How do you get a protein to grip an oily patch that is ringed with charges? That is the problem posed by our target, a DUF1462 family protein from Ignavibacteria. The site offers phenylalanines and isoleucines alongside lysines, an aspartate and a glutamate, and covering those charges is costly unless they receive polar partners.

Here is the target: MQSKIKLQIFGMPIAACDENKTWRAASNMVFRKITDKFGSIVECEYIELYSPESFSHSEVMKLLKENNEKPPYIFINNELVKSNGKLSERVIITEIEKVFLINTKGNT

And here is the starting binder, a nanobody: EVQLVESGGGVVQPGGSLRLSCVASRIILSENYNAWYRQTPGNQRDWLATILTTGITLYADSVKGRFTVSRDNAKNTVYLQMNSLRPEDTALYYCRDIDNDYWGQGTLVTVSS

Predicted complex (target, then binder):
Amino acid sequence: MQSKIKLQIFGMPIAACDENKTWRAASNMVFRKITDKFGSIVECEYIELYSPESFSHSEVMKLLKENNEKPPYIFINNELVKSNGKLSERVIITEIEKVFLINTKGNT
Amino acid sequence: EVQLVESGGGVVQPGGSLRLSCVASRIILSENYNAWYRQTPGNQRDWLATILTTGITLYADSVKGRFTVSRDNAKNTVYLQMNSLRPEDTALYYCRDIDNDYWGQGTLVTVSS
């Protein structure tokens, strides 16, 4: 049985007139590409930083406090894989493929 | 122009098997992610399986263990081997080249006694 993969993107809230220019909108565009390629095997979630939901993510709160890694933060299976800068679907796909390689080699 | 042509559909009894083919022209399937979907009337297309450029395969829970996706690069063809077919597998089956968003016309599979 194949394991599900959790993809989470944590982004800063942006007060913008155009909702299409937010980190949420950019993340949703990436999520559509991911779902197209991997189907329901990858579960995607955007979490707005400084929302109540984000405070329950202790590693994310540590990243914010230490201020060494800038958002947006990209987590796959609860591990930070990318931070700071433009959301790249190519980078995210590459990281997901690494998880599939691990899963293919292991017994499940 | 790019074409994806599905074939191999038909009528089969429950428990039977079918192999679907998807032949591509003017694109090289092995350079892209390829996937199979199915659709019943009035519903969205359901994702069934994806084959990655590396050859790694992914399956929806509903078909894992019964369906197998494979690719023959020399024939530029993707296959869906369907075993242990059930009446609920009755649908129109589509292949897709995901990266270029090309779809075939579909091939009908009917599973009934």

All the structures and binding outcomes here are computed predictions, not experimental measurements. Residues are numbered sequentially along each chain, rather than by an antibody convention.

In the starting model, the binder's Tyr33, Trp47 and Leu58 gather around target Phe38, while its Asp61, Arg96 and Asp99 pair with target Lys4, Asp36 and Lys37, respectively. Each variant makes one swap in the best design so far, which we call the incumbent.

We begin with L58Y, in CDR2, where the leucine rests against target Phe38 and Phe100. The modelled interaction gets much weaker. No reliable pose emerges, so we can only infer that a rigid ring with a polar tip suits this spot less well than leucine does.

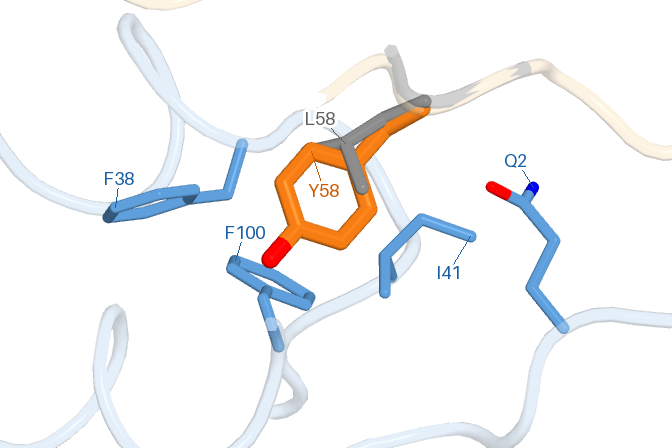
L58Y laid onto the incumbent's pose, with the old side chain gray, the new one orange, and target Gln2, Phe38, Ile41 and Phe100 blue. Dashes in these pictures mark polar contacts in a single prediction; only those that persist from model to model count as bonds in the text.

T50A trims a CDR2 threonine that hydrogen-bonds to the backbone of target Lys37. This variant ranks far lower, and its placement is uncertain. Alanine has no hydroxyl to offer and also fills less space, so either loss could matter.

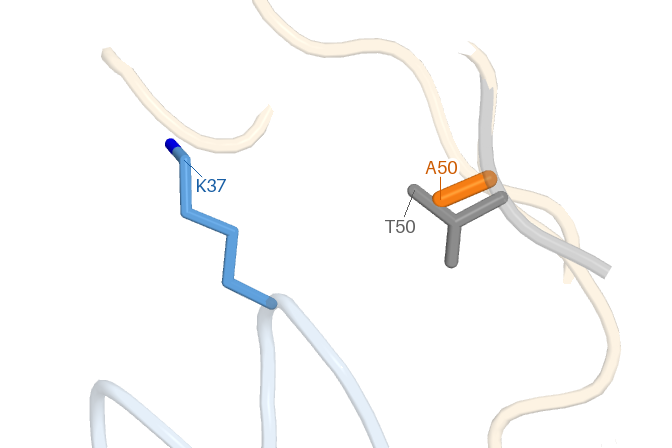
The T50A swap beside target Lys37.

Now to CDR3, where R96S replaces an arginine that forms a salt bridge with target Asp36. The swap is disfavored by the calculation. We have no dependable geometry to inspect, but a short, neutral serine cannot supply that charge pair, which is the likely cost.

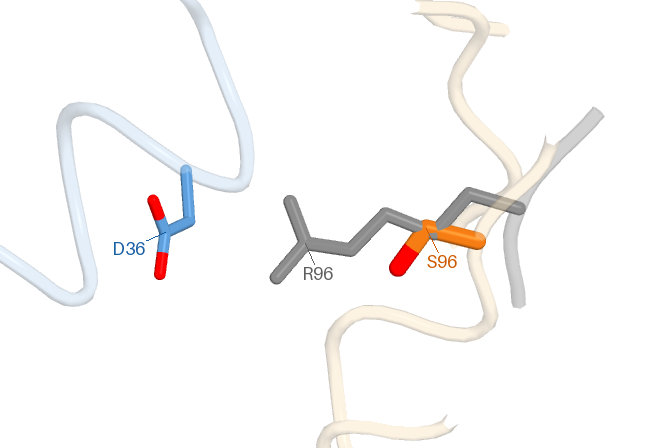
R96S, shown with target Asp36.

In the same loop, D99Y puts tyrosine in place of the aspartate paired with target Lys37. The modelled interface deteriorates sharply, leaving no trustworthy pose. A ring can lie along a lysine, but here that seems a poor substitute for a compact negative charge.

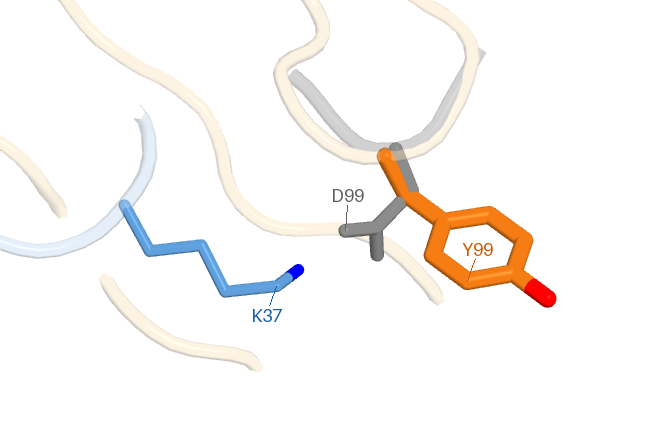
D99Y superimposed on the incumbent's pose, next to target Lys37.

What about the opposite exchange, in CDR1? Y33D removes a tyrosine that lies against target Lys37, Phe38 and Glu97 and hydrogen-bonds to that glutamate. The ranking is essentially unchanged, and the incumbent stays. The new aspartate touches Lys37 and forms a salt bridge with it, while binder Arg96 gains packing against target Asp36. These gains may offset both the missing ring and the negative charge now close to Glu97.

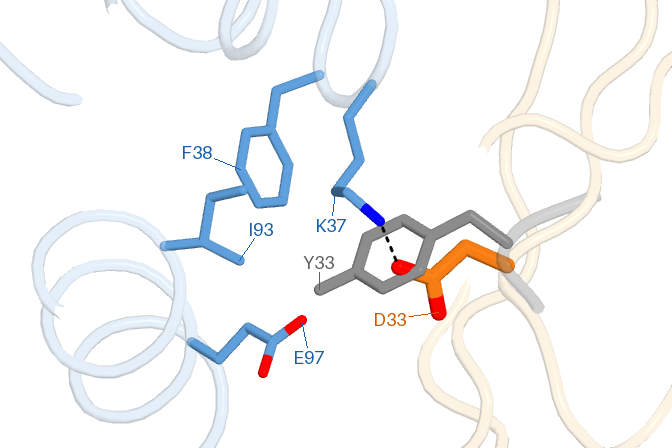
Y33D among target Lys37, Phe38, Ile93 and Glu97.

Back in CDR3, I98W exchanges an isoleucine that leans on target Lys37 for tryptophan. It underperforms in silico by a wide margin. The binder cannot be placed with confidence, plausibly because there is too little room for a double ring among the neighboring salt bridges.

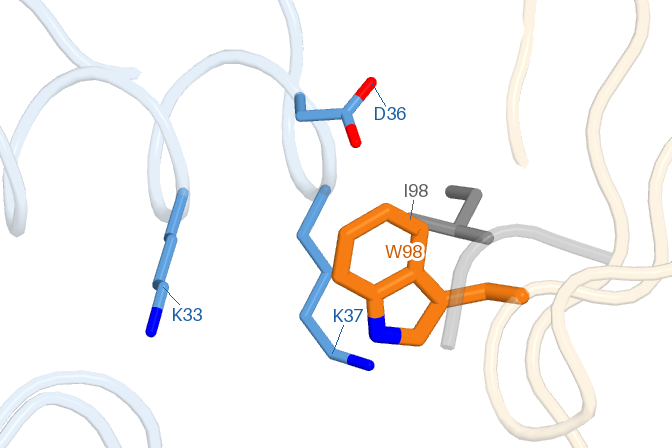
I98W with target Lys33, Asp36 and Lys37.

R96F returns to the arginine that pairs with target Asp36, this time supplying phenylalanine. The calculation strongly disfavors it and settles on no clear arrangement. Since neither a small polar residue nor a large hydrophobic one stands in for arginine, its positive charge and reach probably matter.

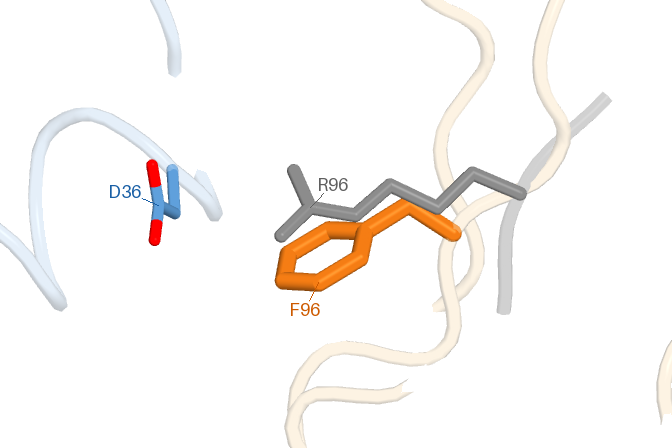
The R96F swap near target Asp36.

With I98Y, the isoleucine touching target Lys37 becomes tyrosine. The variant ranks lower, though the drop is smaller than with tryptophan. Its contacts are uncertain, but the two results together suggest that this position has trouble accommodating aromatic bulk.

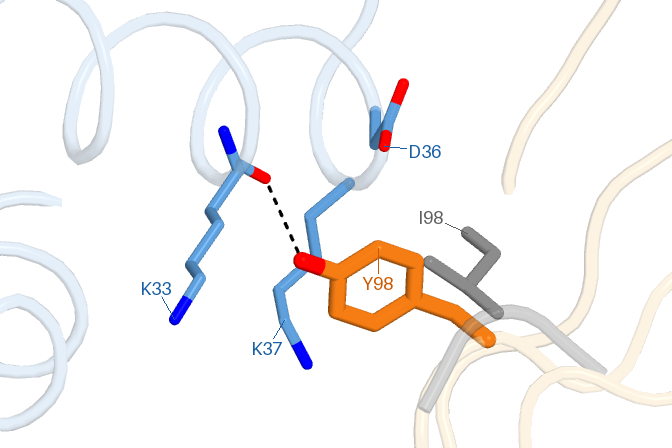
I98Y alongside target Lys33, Asp36 and Lys37.

L58T puts threonine where leucine meets target Phe38 and Phe100. The modelled interaction becomes far weaker, with no convincing pose. Threonine is shorter and more polar, so it presumably covers those rings poorly. Taken with the tyrosine result, this points to a need for both hydrophobicity and a particular shape.

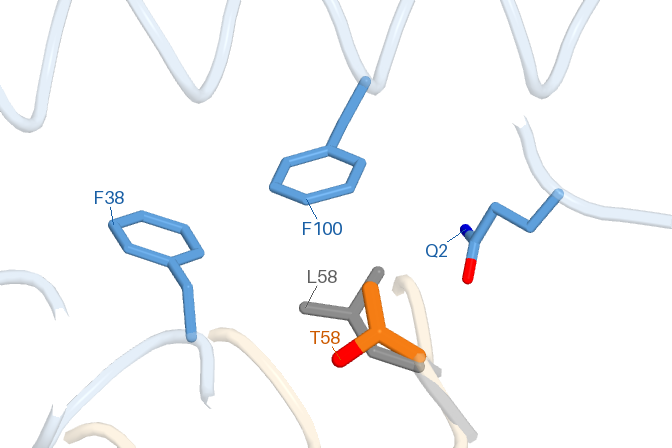
L58T with target Gln2, Phe38 and Phe100.

Elsewhere in CDR2, L52M changes a leucine that only grazes target Phe100. The modelled interface improves, and this variant becomes the incumbent. Methionine now nestles against target Phe38, Glu97 and Phe100. Its longer, unbranched, flexible chain probably reaches surface that leucine cannot, while remaining oily enough to suit the phenylalanines. We carry Met52 forward.

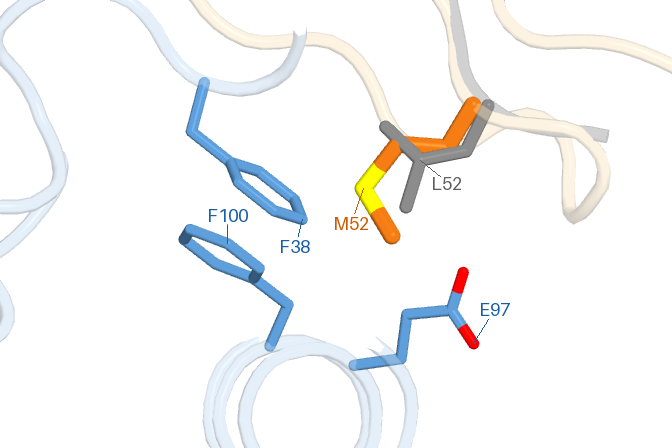
L52M beside target Phe38, Glu97 and Phe100.

On that background, Y33A cuts back the CDR1 tyrosine, which contacts target Lys37 and Phe38 and hydrogen-bonds to Glu97. The result ranks far below the incumbent. No pose is reliable, but a methyl group is unlikely to replace the ring's packing, and it offers neither tyrosine's hydrogen bond nor aspartate's compensating salt bridge.

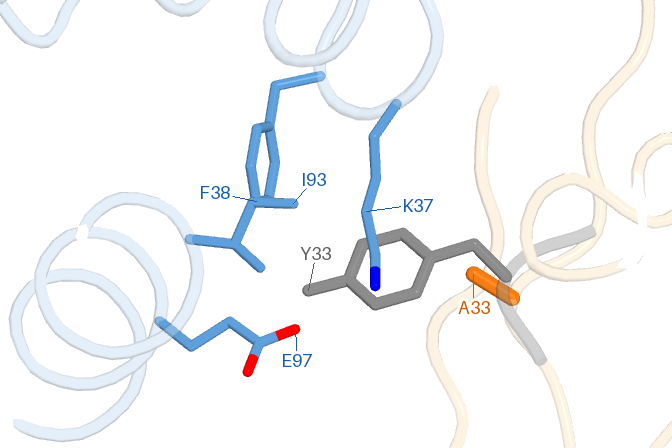
Y33A amid target Lys37, Phe38, Ile93 and Glu97.

T50R introduces arginine at the threonine that bonds to the backbone of target Lys37. The modelled interface deteriorates severely, and the new contacts cannot be assigned. Arginine has hydrogen-bond donors to spare, so its length or charge may be the difficulty this close to the target's main chain.

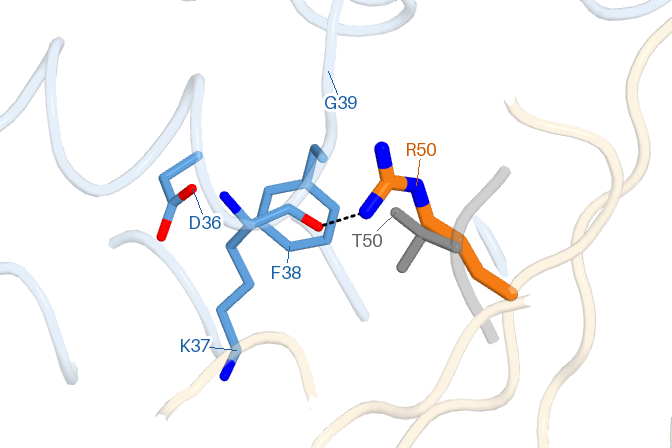
T50R facing target Asp36, Lys37, Phe38 and Gly39.

I98V shortens the CDR3 isoleucine, which in the incumbent touches both target Asp36 and Lys37. This variant outperforms the incumbent in silico and takes its place, so Val98 joins Met52. Valine touches the same two residues, which leaves the gain unexplained by contacts. An easier fit in a tight space would, however, agree with the tryptophan and tyrosine results.

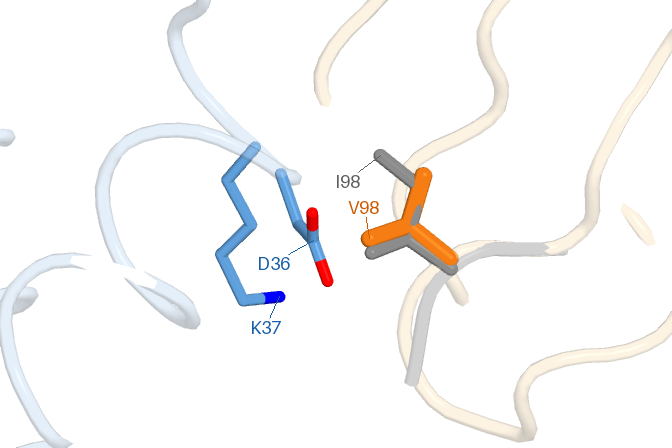
I98V next to target Asp36 and Lys37.

Y59L alters a CDR2 residue linked to target Gln2 by a backbone hydrogen bond. The calculation has no real preference, so we keep the incumbent. Leucine merely brushes target Ile41, the hydrogen bond is gone, and binder Lys64 no longer rests on target Gln2. Those contacts near the target's amino terminus apparently contribute little.

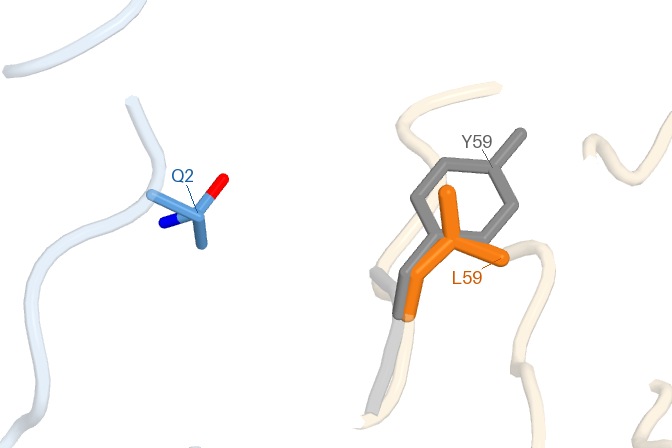
The Y59L swap with target Gln2.

Now Y33D comes up again, this time with Met52 and Val98 in place. The tyrosine it replaces sits against target Lys37 and Phe38 and bonds to Glu97. Here the modelled interaction gets much weaker. Aspartate again pairs with Lys37 and lies near the like charge of Glu97, but it lacks its earlier packing on the lysine, and a new contact between binder Ile56 and target Leu101 does not make up the difference. Perhaps the intervening swaps favor a fit that depends more on the ring, though we cannot assign that to either one.

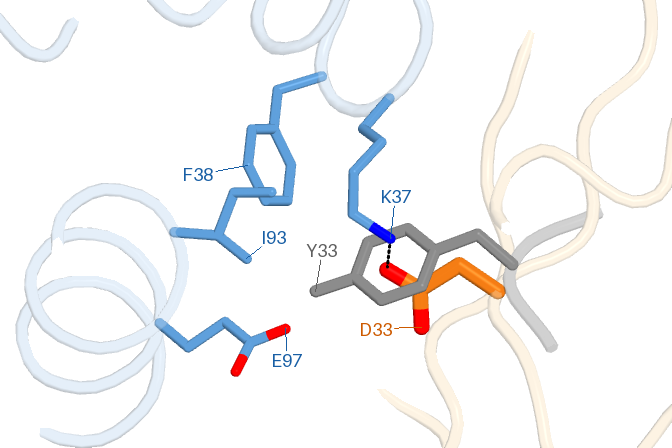
Y33D shown with target Lys37, Phe38, Ile93 and Glu97.

T50N offers an amide in place of the threonine hydrogen-bonded to the backbone of target Lys37. It is heavily disfavored by the calculation. Notice that asparagine keeps that bond, and the losses appear elsewhere. Binder Tyr37 loses its hydrogen bond to the backbone of target Asp36, binder Trp47 comes off target Phe38, and binder Arg96 loses its packing on Asp36. Threonine's compact shape therefore seems to help its neighbors seat properly.

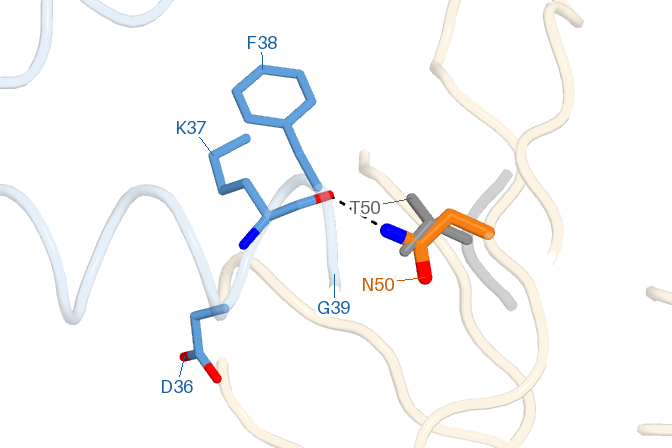
T50N beside target Asp36, Lys37, Phe38 and Gly39.

Y33L substitutes leucine for the tyrosine spanning target Lys37, Phe38 and Glu97. The variant greatly underperforms in silico and yields no well-defined complex. Leucine retains hydrophobic bulk but gives up the flat ring and the hydroxyl, suggesting that oiliness alone is insufficient between these charged residues.

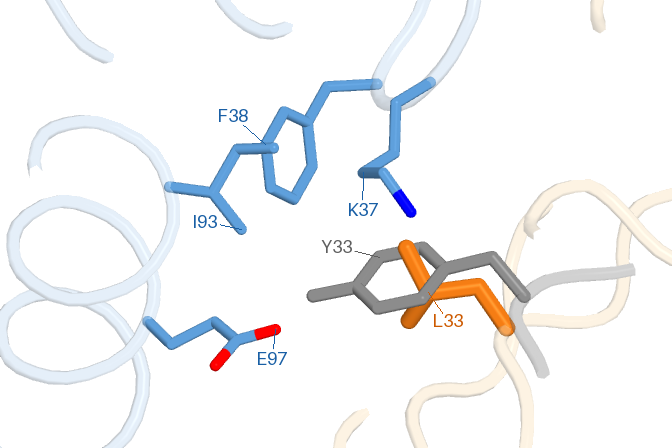
Y33L among target Lys37, Phe38, Ile93 and Glu97.

L58R places arginine at the leucine that now contacts target Phe38, Ile41 and Phe100. The modelled interface deteriorates markedly. Without a credible pose we must infer the cause, but a charged group would be expensive to bury against three nonpolar side chains.

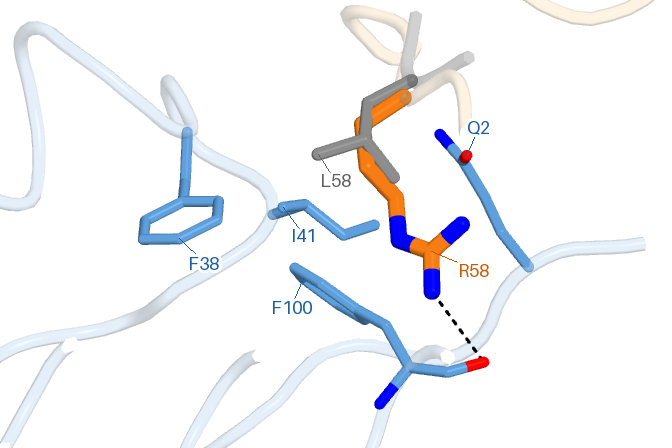
L58R with target Gln2, Phe38, Ile41 and Phe100.

Y33I puts isoleucine where tyrosine covers target Lys37 and Phe38 and bonds to Glu97. It ranks far lower, and its position on the target is unresolved. Moving the branch point does not rescue an aliphatic residue here, probably because it still supplies neither a ring nor a polar partner.

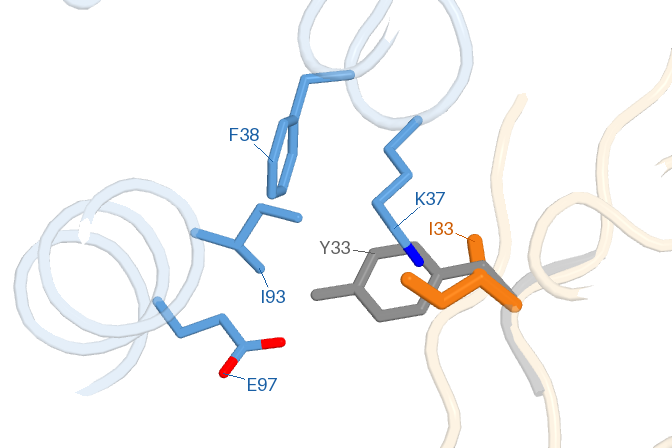
Y33I overlaid on the incumbent's pose, with target Lys37, Phe38, Ile93 and Glu97.

The best design overall, then, carries L52M and I98V. It ranks far higher than the start, and its predicted interface is moderately confident.

Here is its sequence: EVQLVESGGGVVQPGGSLRLSCVASRIILSENYNAWYRQTPGNQRDWLATIMTTGITLYADSVKGRFTVSRDNAKNTVYLQMNSLRPEDTALYYCRDVDNDYWGQGTLVTVSS

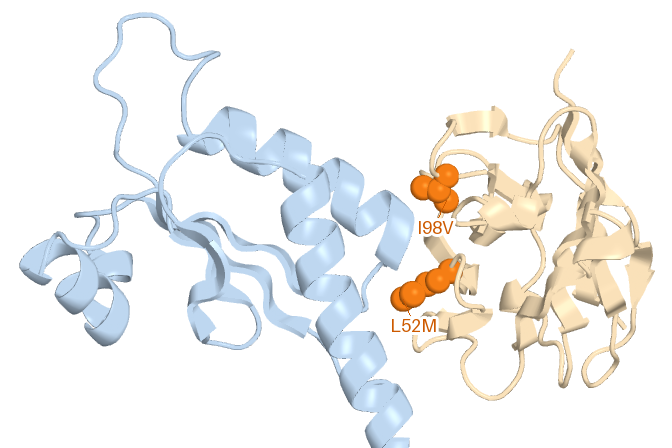
The whole final complex, with the target pale blue, the binder pale orange, and the side chains changed by L52M and I98V as orange spheres.

So what does this target want? Over its Phe38, Ile41 and Phe100, the predictions favor well-fitted hydrophobic side chains: leucine at binder position 58 and a flexible methionine at 52, which in the final model retains its contact with Phe100 alone. The binder's framework contributes Trp47 to this patch, and Tyr37 and Asp61 to polar contacts, though none of these is tested by a swap.

Around target Asp36, Lys37 and Glu97, the predictions favor specific partners on the binder: Arg96 and Asp99 for the salt bridges, a compact threonine at 50 for the backbone hydrogen bond, a small valine at 98, and a tyrosine at 33 that both packs and hydrogen-bonds. Binder position 59 appears more forgiving.

The predictions argue against aromatic bulk at 98, polar or charged groups at 58, purely aliphatic residues at 33, resizing the threonine at 50, and removing either CDR3 salt bridge. And as aspartate at 33 shows, a swap that looks neutral in one design can be strongly disfavored once the residues around it change.